The target is GrlR from Bradyrhizobium, annotated as a negative regulator of type III secretion. The site considered here is a surface of β-strands with an adjoining loop.

Target sequence: MIIPGKYSVWFKTPVGEGAGVVEFGADGTLAGGDSTFAYAGYWTQQGEHFKASLSARRVEPGPPGVFGLDEIDIVVSGRSVDGSSTLCTGFAKQAPGLRLEVELVRIAADHGERA

Starting minibinder, 69 residues: MEFRKITKEEFDNYFDDIKEKYKDKDVKITLLWGDEFIEPYQVIIDGEVYMVAFLNEDGTYFVEMWKFN

Predicted structure:
Amino acid sequence: MIIPGKYSVWFKTPVGEGAGVVEFGADGTLAGGDSTFAYAGYWTQQGEHFKASLSARRVEPGPPGVFGLDEIDIVVSGRSVDGSSTLCTGFAKQAPGLRLEVELVRIAADHGERA
Amino acid sequence: MEFRKITKEEFDNYFDDIKEKYKDKDVKITLLWGDEFIEPYQVIIDGEVYMVAFLNEDGTYFVEMWKFN
């Protein structure tokens, strides 16, 4: 299962790859970004399966994204057993023929009992 | 986008309804790619992209339709 919190994200398509940070809100929100794009959307899960629907929009000048577009709507689907590391796949509505591969790695907070 | 839980058969029936509705036109429905999580489909009518749909492994799907003049 996905554990709500912050995740490092790595993603690629046949035309490129990138990395960013996302936060899975306990309320089902999804937000994040990278150096050039902002992400916003929603996620749900049932058992070990999760899925998300989000937009990614360019907010800074820079190279093309992994879909070659500045505004995209993305769907991802995957399986997460323990929430520490998850591989999922998806596509963009505007370029559905490009398979998106996504890896999520949970950014574990120190529990802060001694920071 | 909203996810709806349906069977594969219900998803296929949706495509059959499209083919019947546009039986006077050139309708192509193509599985673009697929893996264990997701199967995106593209519907092209008379050479124009009409919609994109997908089926998740858990039987939910999304459909986005574009109306073309």

Every structure and outcome here is computed rather than measured, so effects on binding are plausible estimates at best. Each design mutates the incumbent, the best binder so far, and is compared with it. The starting binder has no reliable placement on GrlR.

Problem: What does E64K, a charge reversal in the binder's fourth strand, do?

Solution: It ranks lower. Neither version docks convincingly, so contacts cannot explain why.

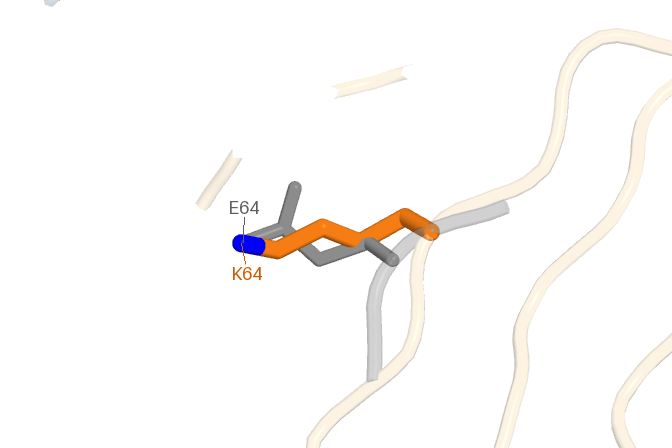
E64K, with the old binder laid onto the new pose and no target residue near enough to draw; close-ups show old side chains gray, new ones orange and target residues blue. The close-ups each come from a single predicted structure, whose polar contacts are dashed; the description keeps to bonds found in a majority of the models.

Problem: How about N56Y+F62M, adding an aromatic ring to strand 3 and removing one from strand 4?

Solution: The predicted effect is negative. The binder's position remains uncertain, and the mutations cannot be judged separately.

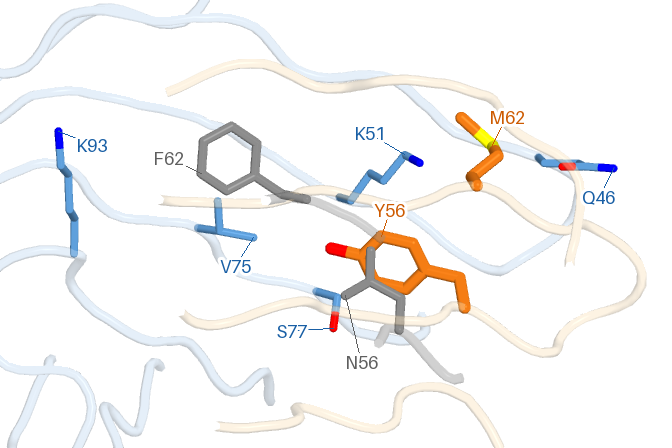
N56Y+F62M, with target Gln46, Lys51, Val75, Ser77 and Lys93.

Problem: D35I+F54Y makes a loop residue hydrophobic and adds a hydroxyl in strand 3. Which way does it go?

Solution: The pair is expected to hurt, again with no trustworthy interface to interpret.

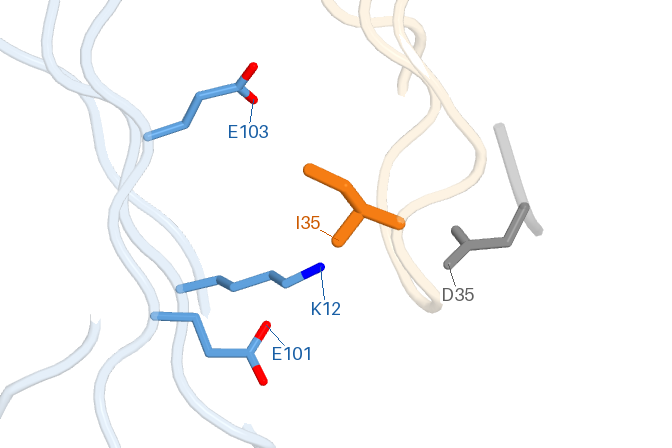
D35I, old binder overlaid on the new pose, with target Lys12, Glu101 and Glu103.

Problem: What if F37E+E64L puts an acid in a loop and takes one from strand 4?

Solution: This design ranks lower, and its docking stays unresolved.

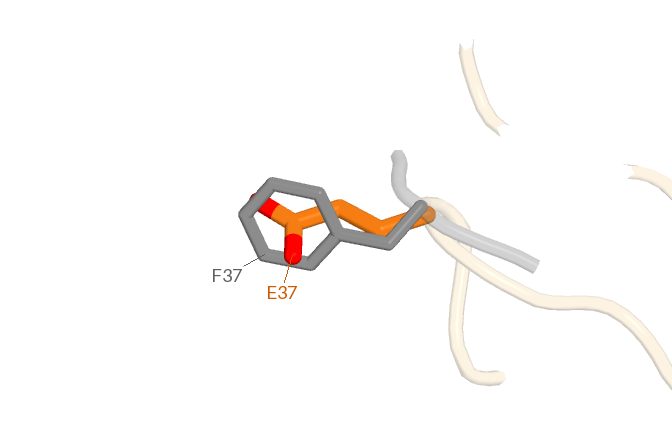
F37E, old binder overlaid on the new pose, with no target residue in range.

Problem: What follows from F54R, exchanging a ring in strand 3 for a positive charge?

Solution: Arginine is expected to hurt. No dependable contacts are available to supply a reason.

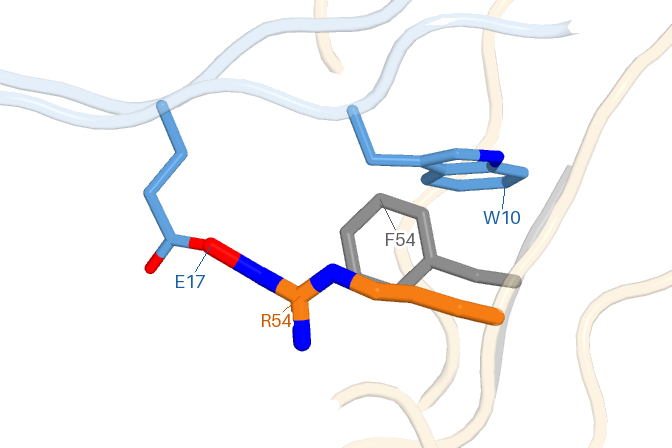
F54R, old binder overlaid on the new pose, with target Trp10 and Glu17.

Problem: How does F3K+E57K fare, with lysines near the N-terminus and in strand 3?

Solution: Its predicted effect is negative, and the binder still finds no definite site.

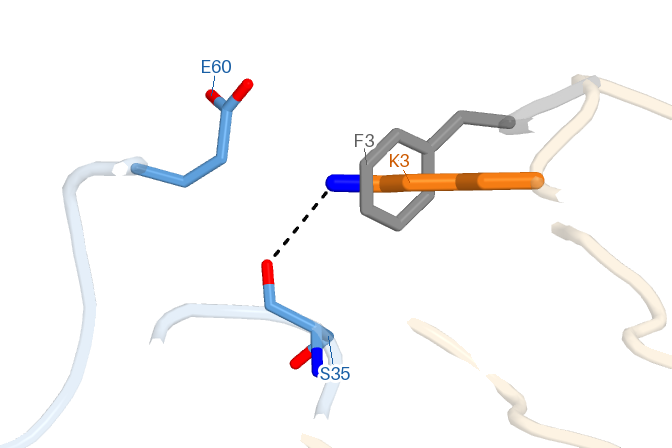
F3K, old binder overlaid on the new pose, with target Ser35 and Glu60.

Problem: And F54D, placing a negative charge in strand 3?

Solution: It ranks lower, so the starting binder remains the incumbent. Placement is still unclear, but with both charges losing, position 54 may prefer a hydrophobic residue.

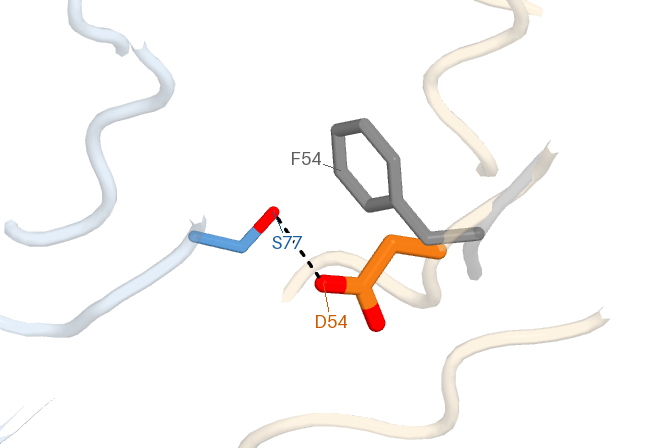
F54D, old binder overlaid on the new pose, with target Ser77.

Problem: What about F11K, exchanging a ring in helix 1 for a positive charge?

Solution: It ranks far higher and becomes the incumbent. The binder now has a well-defined placement, yet its Lys11 makes no consistent contact with GrlR. The benefit is presumably indirect, perhaps through the fold or by discouraging a competing orientation.

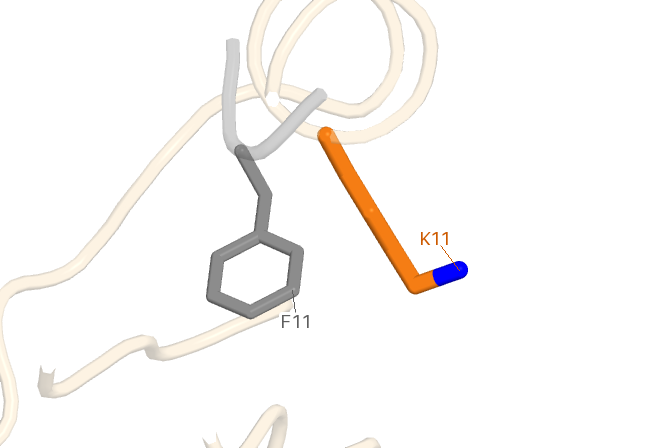
F11K, with no target residue close enough to draw.

Problem: M51Y+F68V adds a ring in strand 3 and shrinks a residue near the C-terminus. What do you expect?

Solution: The pair is predicted to stabilize the complex and is carried forward. Binder Tyr51 rests against target Pro96, as methionine did. Binder Val68 keeps phenylalanine's contact with target Gln94 but loses Pro96. Aromatic rings stack well on proline, which might explain the gain, though neither mutation is tested alone.

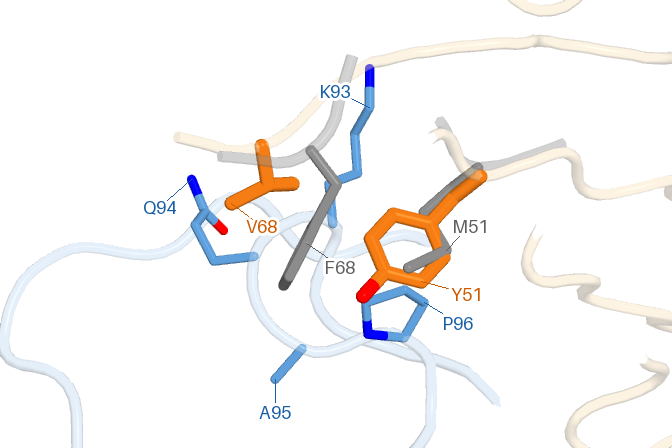
M51Y+F68V, with target Lys93, Gln94, Ala95 and Pro96.

Problem: What happens when E64Q turns the strand 4 acid into an amide?

Solution: The ranking is essentially unchanged, and the incumbent stays. The salt bridge from binder Glu64 to target Lys93 becomes a hydrogen bond, suggesting that the charge is dispensable.

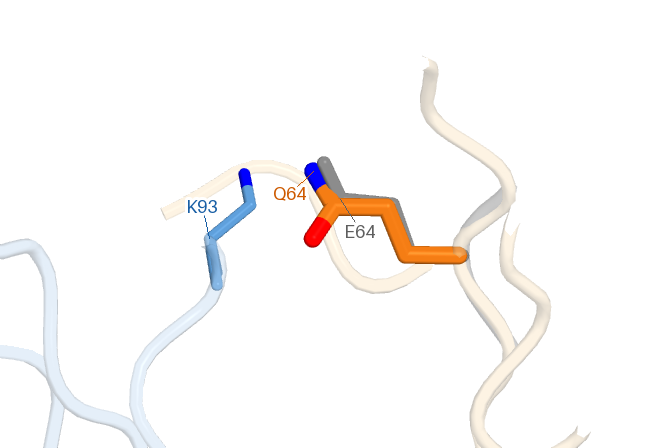
E64Q, with target Lys93.

Problem: L32V+D58N shortens one loop residue and neutralizes another. Where does it rank?

Solution: It ranks lower. Binder Leu32 lies against target Pro96 and Gly97, whereas valine reaches only Gly97. Binder residue 58 touches target His49 either way. Lost proline packing is a plausible cause, although the missing charge could also matter.

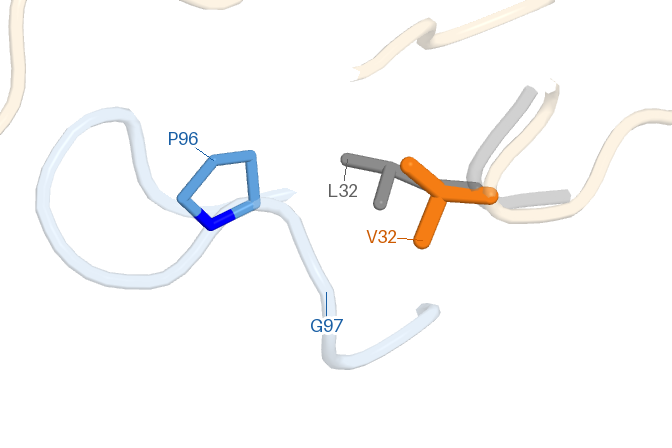
L32V, with target Pro96 and Gly97.

Problem: What does W33L+E64R do, with a smaller hydrophobic loop residue and a reversed charge in strand 4?

Solution: It is predicted to destabilize the complex greatly, and the binder loses its defined placement. In the incumbent, Trp33 covers target Gly90, Phe91, Gly97 and Arg99 and hydrogen-bonds to the Pro96 backbone. Leucine has neither that broad ring nor its hydrogen-bond donor. Binder Arg64 also puts a like charge where the salt bridge to target Lys93 was. Either change, or both, could be responsible.

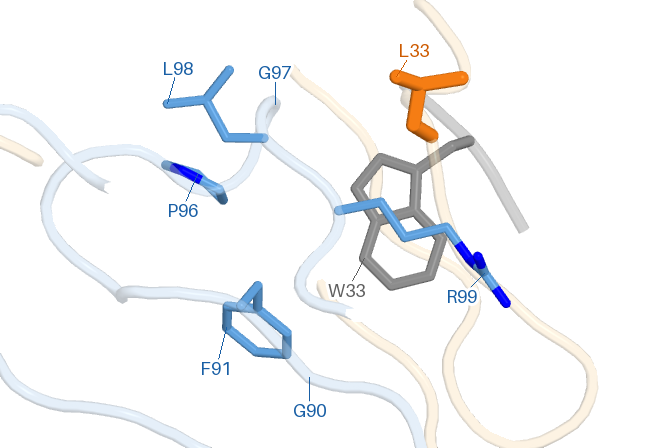
W33L, the variant overlaid on the earlier pose, with target Gly90, Phe91, Pro96, Gly97, Leu98 and Arg99.

Problem: Consider F37D+I38M, an acid in a loop and a flexible side chain next door in strand 2. What results?

Solution: The predicted effect is negative. Binder Phe37 lies across target His49, Ser77, Gly78 and Arg79, which aspartate only grazes. Binder Met38 retains isoleucine's contacts with target Ser77, Gly90 and Phe91, adding Val75 and Val76. Elsewhere, binder Asp58 gains a salt bridge to target Arg79, while binder Met1 and Asp35 lose their packing on target Lys93 and Thr89, respectively. The additions apparently fail to offset the losses, of which the ring's coverage may matter most.

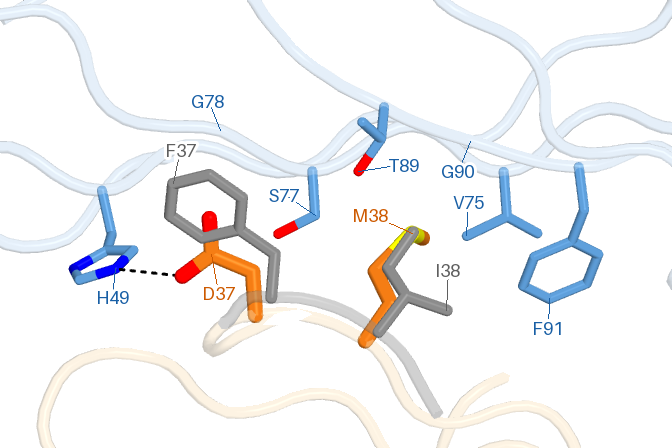
F37D+I38M, with target His49, Val75, Ser77, Gly78, Thr89, Gly90 and Phe91.

Problem: E2D+V68K shortens an acid at one end of the binder and adds a positive charge at the other. How does it compare?

Solution: The pair is expected to help, giving a new incumbent. Binder Asp2 forms a salt bridge with target Lys93, where glutamate had no lasting partner. Binder Met1 shifts from target Lys93 to Lys51 and Ala52, while binder Lys68 gives up valine's contact with target Gln94. The rearranged N-terminus is a possible explanation, but the mutations are not separated.

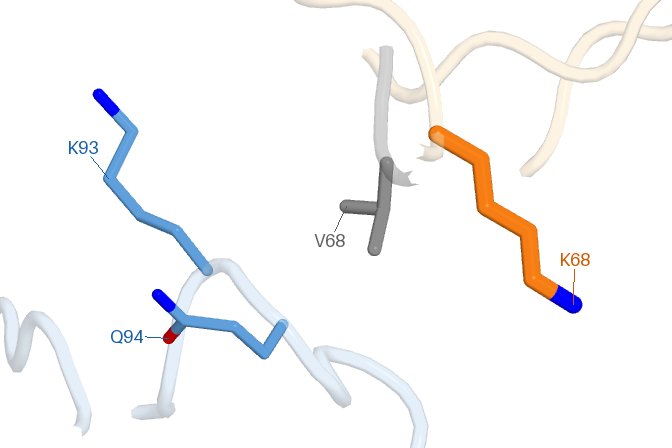
V68K, with target Lys93 and Gln94.

Problem: What does E64L do by itself, making this strand 4 position hydrophobic?

Solution: The predicted effect is about neutral, so Glu64 stays. Leucine packs against target Lys93 in place of the salt bridge. Binder Leu55 gains contact with target Lys51, and binder Trp33 loses target Phe91. As with glutamine, an uncharged residue seems adequate here.

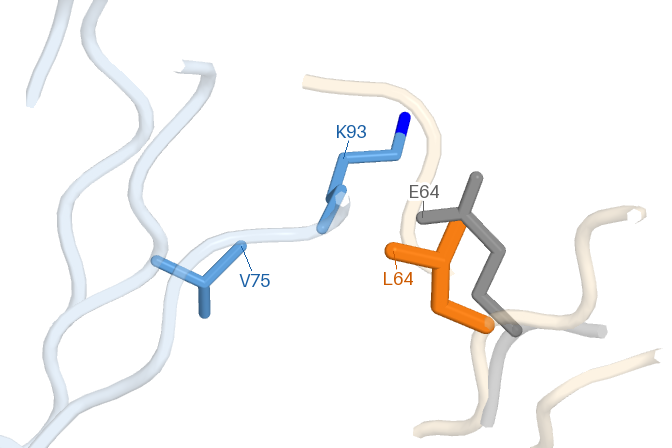
E64L, with target Val75 and Lys93.

Problem: Within strand 3, Y51Q+E57D trades a ring for an amide and shortens an acid. What is the effect?

Solution: The design ranks far lower. Binder Gln51 still meets target Pro96, and binder Asp57 keeps the salt bridge to target Lys51 but loses glutamate's packing on His49. These modest contact changes do not fully explain so large a drop; losing the ring against proline and the acid's reach may both contribute.

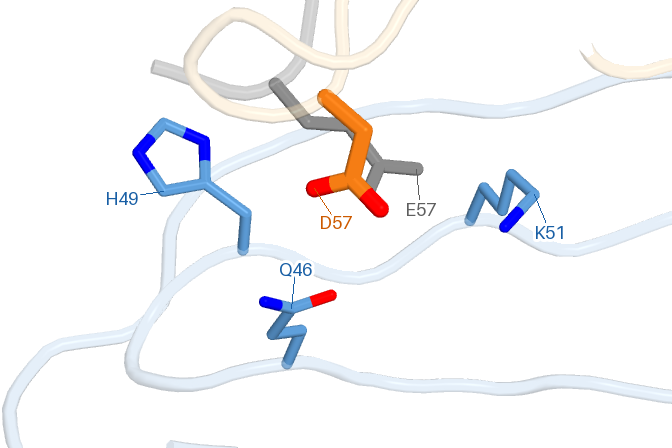
E57D, with target Gln46, His49 and Lys51.

The best design overall is E2D+F11K+M51Y+F68K, with position 68 changed by way of valine. It ranks far higher than the start, and its interface is predicted with confidence.

Final sequence: MDFRKITKEEKDNYFDDIKEKYKDKDVKITLLWGDEFIEPYQVIIDGEVYYVAFLNEDGTYFVEMWKKN

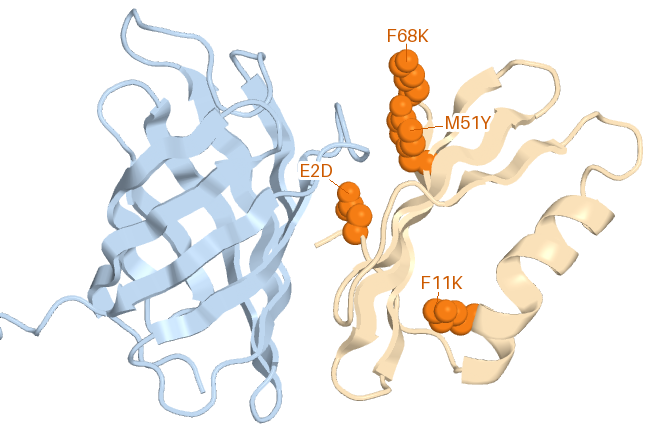
The final complex, with the target pale blue, the binder pale orange and side chains that differ from the start as orange spheres.

So what does GrlR want from a binder? The predictions favor broad aromatic and hydrophobic side chains over its strands and loop, where glycines leave room for close packing. Binder Trp33, Ile38 and Trp66 gather around target Phe91, with the tryptophans also hydrogen-bonding to the target backbone. Binder Leu32, Tyr51 and Trp66 cover target Pro96, and binder Phe37 spans the patch around target His49 and Gly78.

Around this core, the favored design pairs acids with the target's basic residues: binder Asp2 and Glu64 with Lys93, Asp35 with Arg99, and Glu57 with Lys51. Binder position 64 accepts glutamine or leucine about equally well. Without any steady target contact, lysine is strongly favored over phenylalanine at binder position 11.

The predictions argue against removing the rings at binder positions 33, 37 and 51, shortening Leu32 or Glu57, making position 64 positive, or charging position 54. These cautions come from paired mutations or uncertain placements, so each is a guide rather than an isolated cause.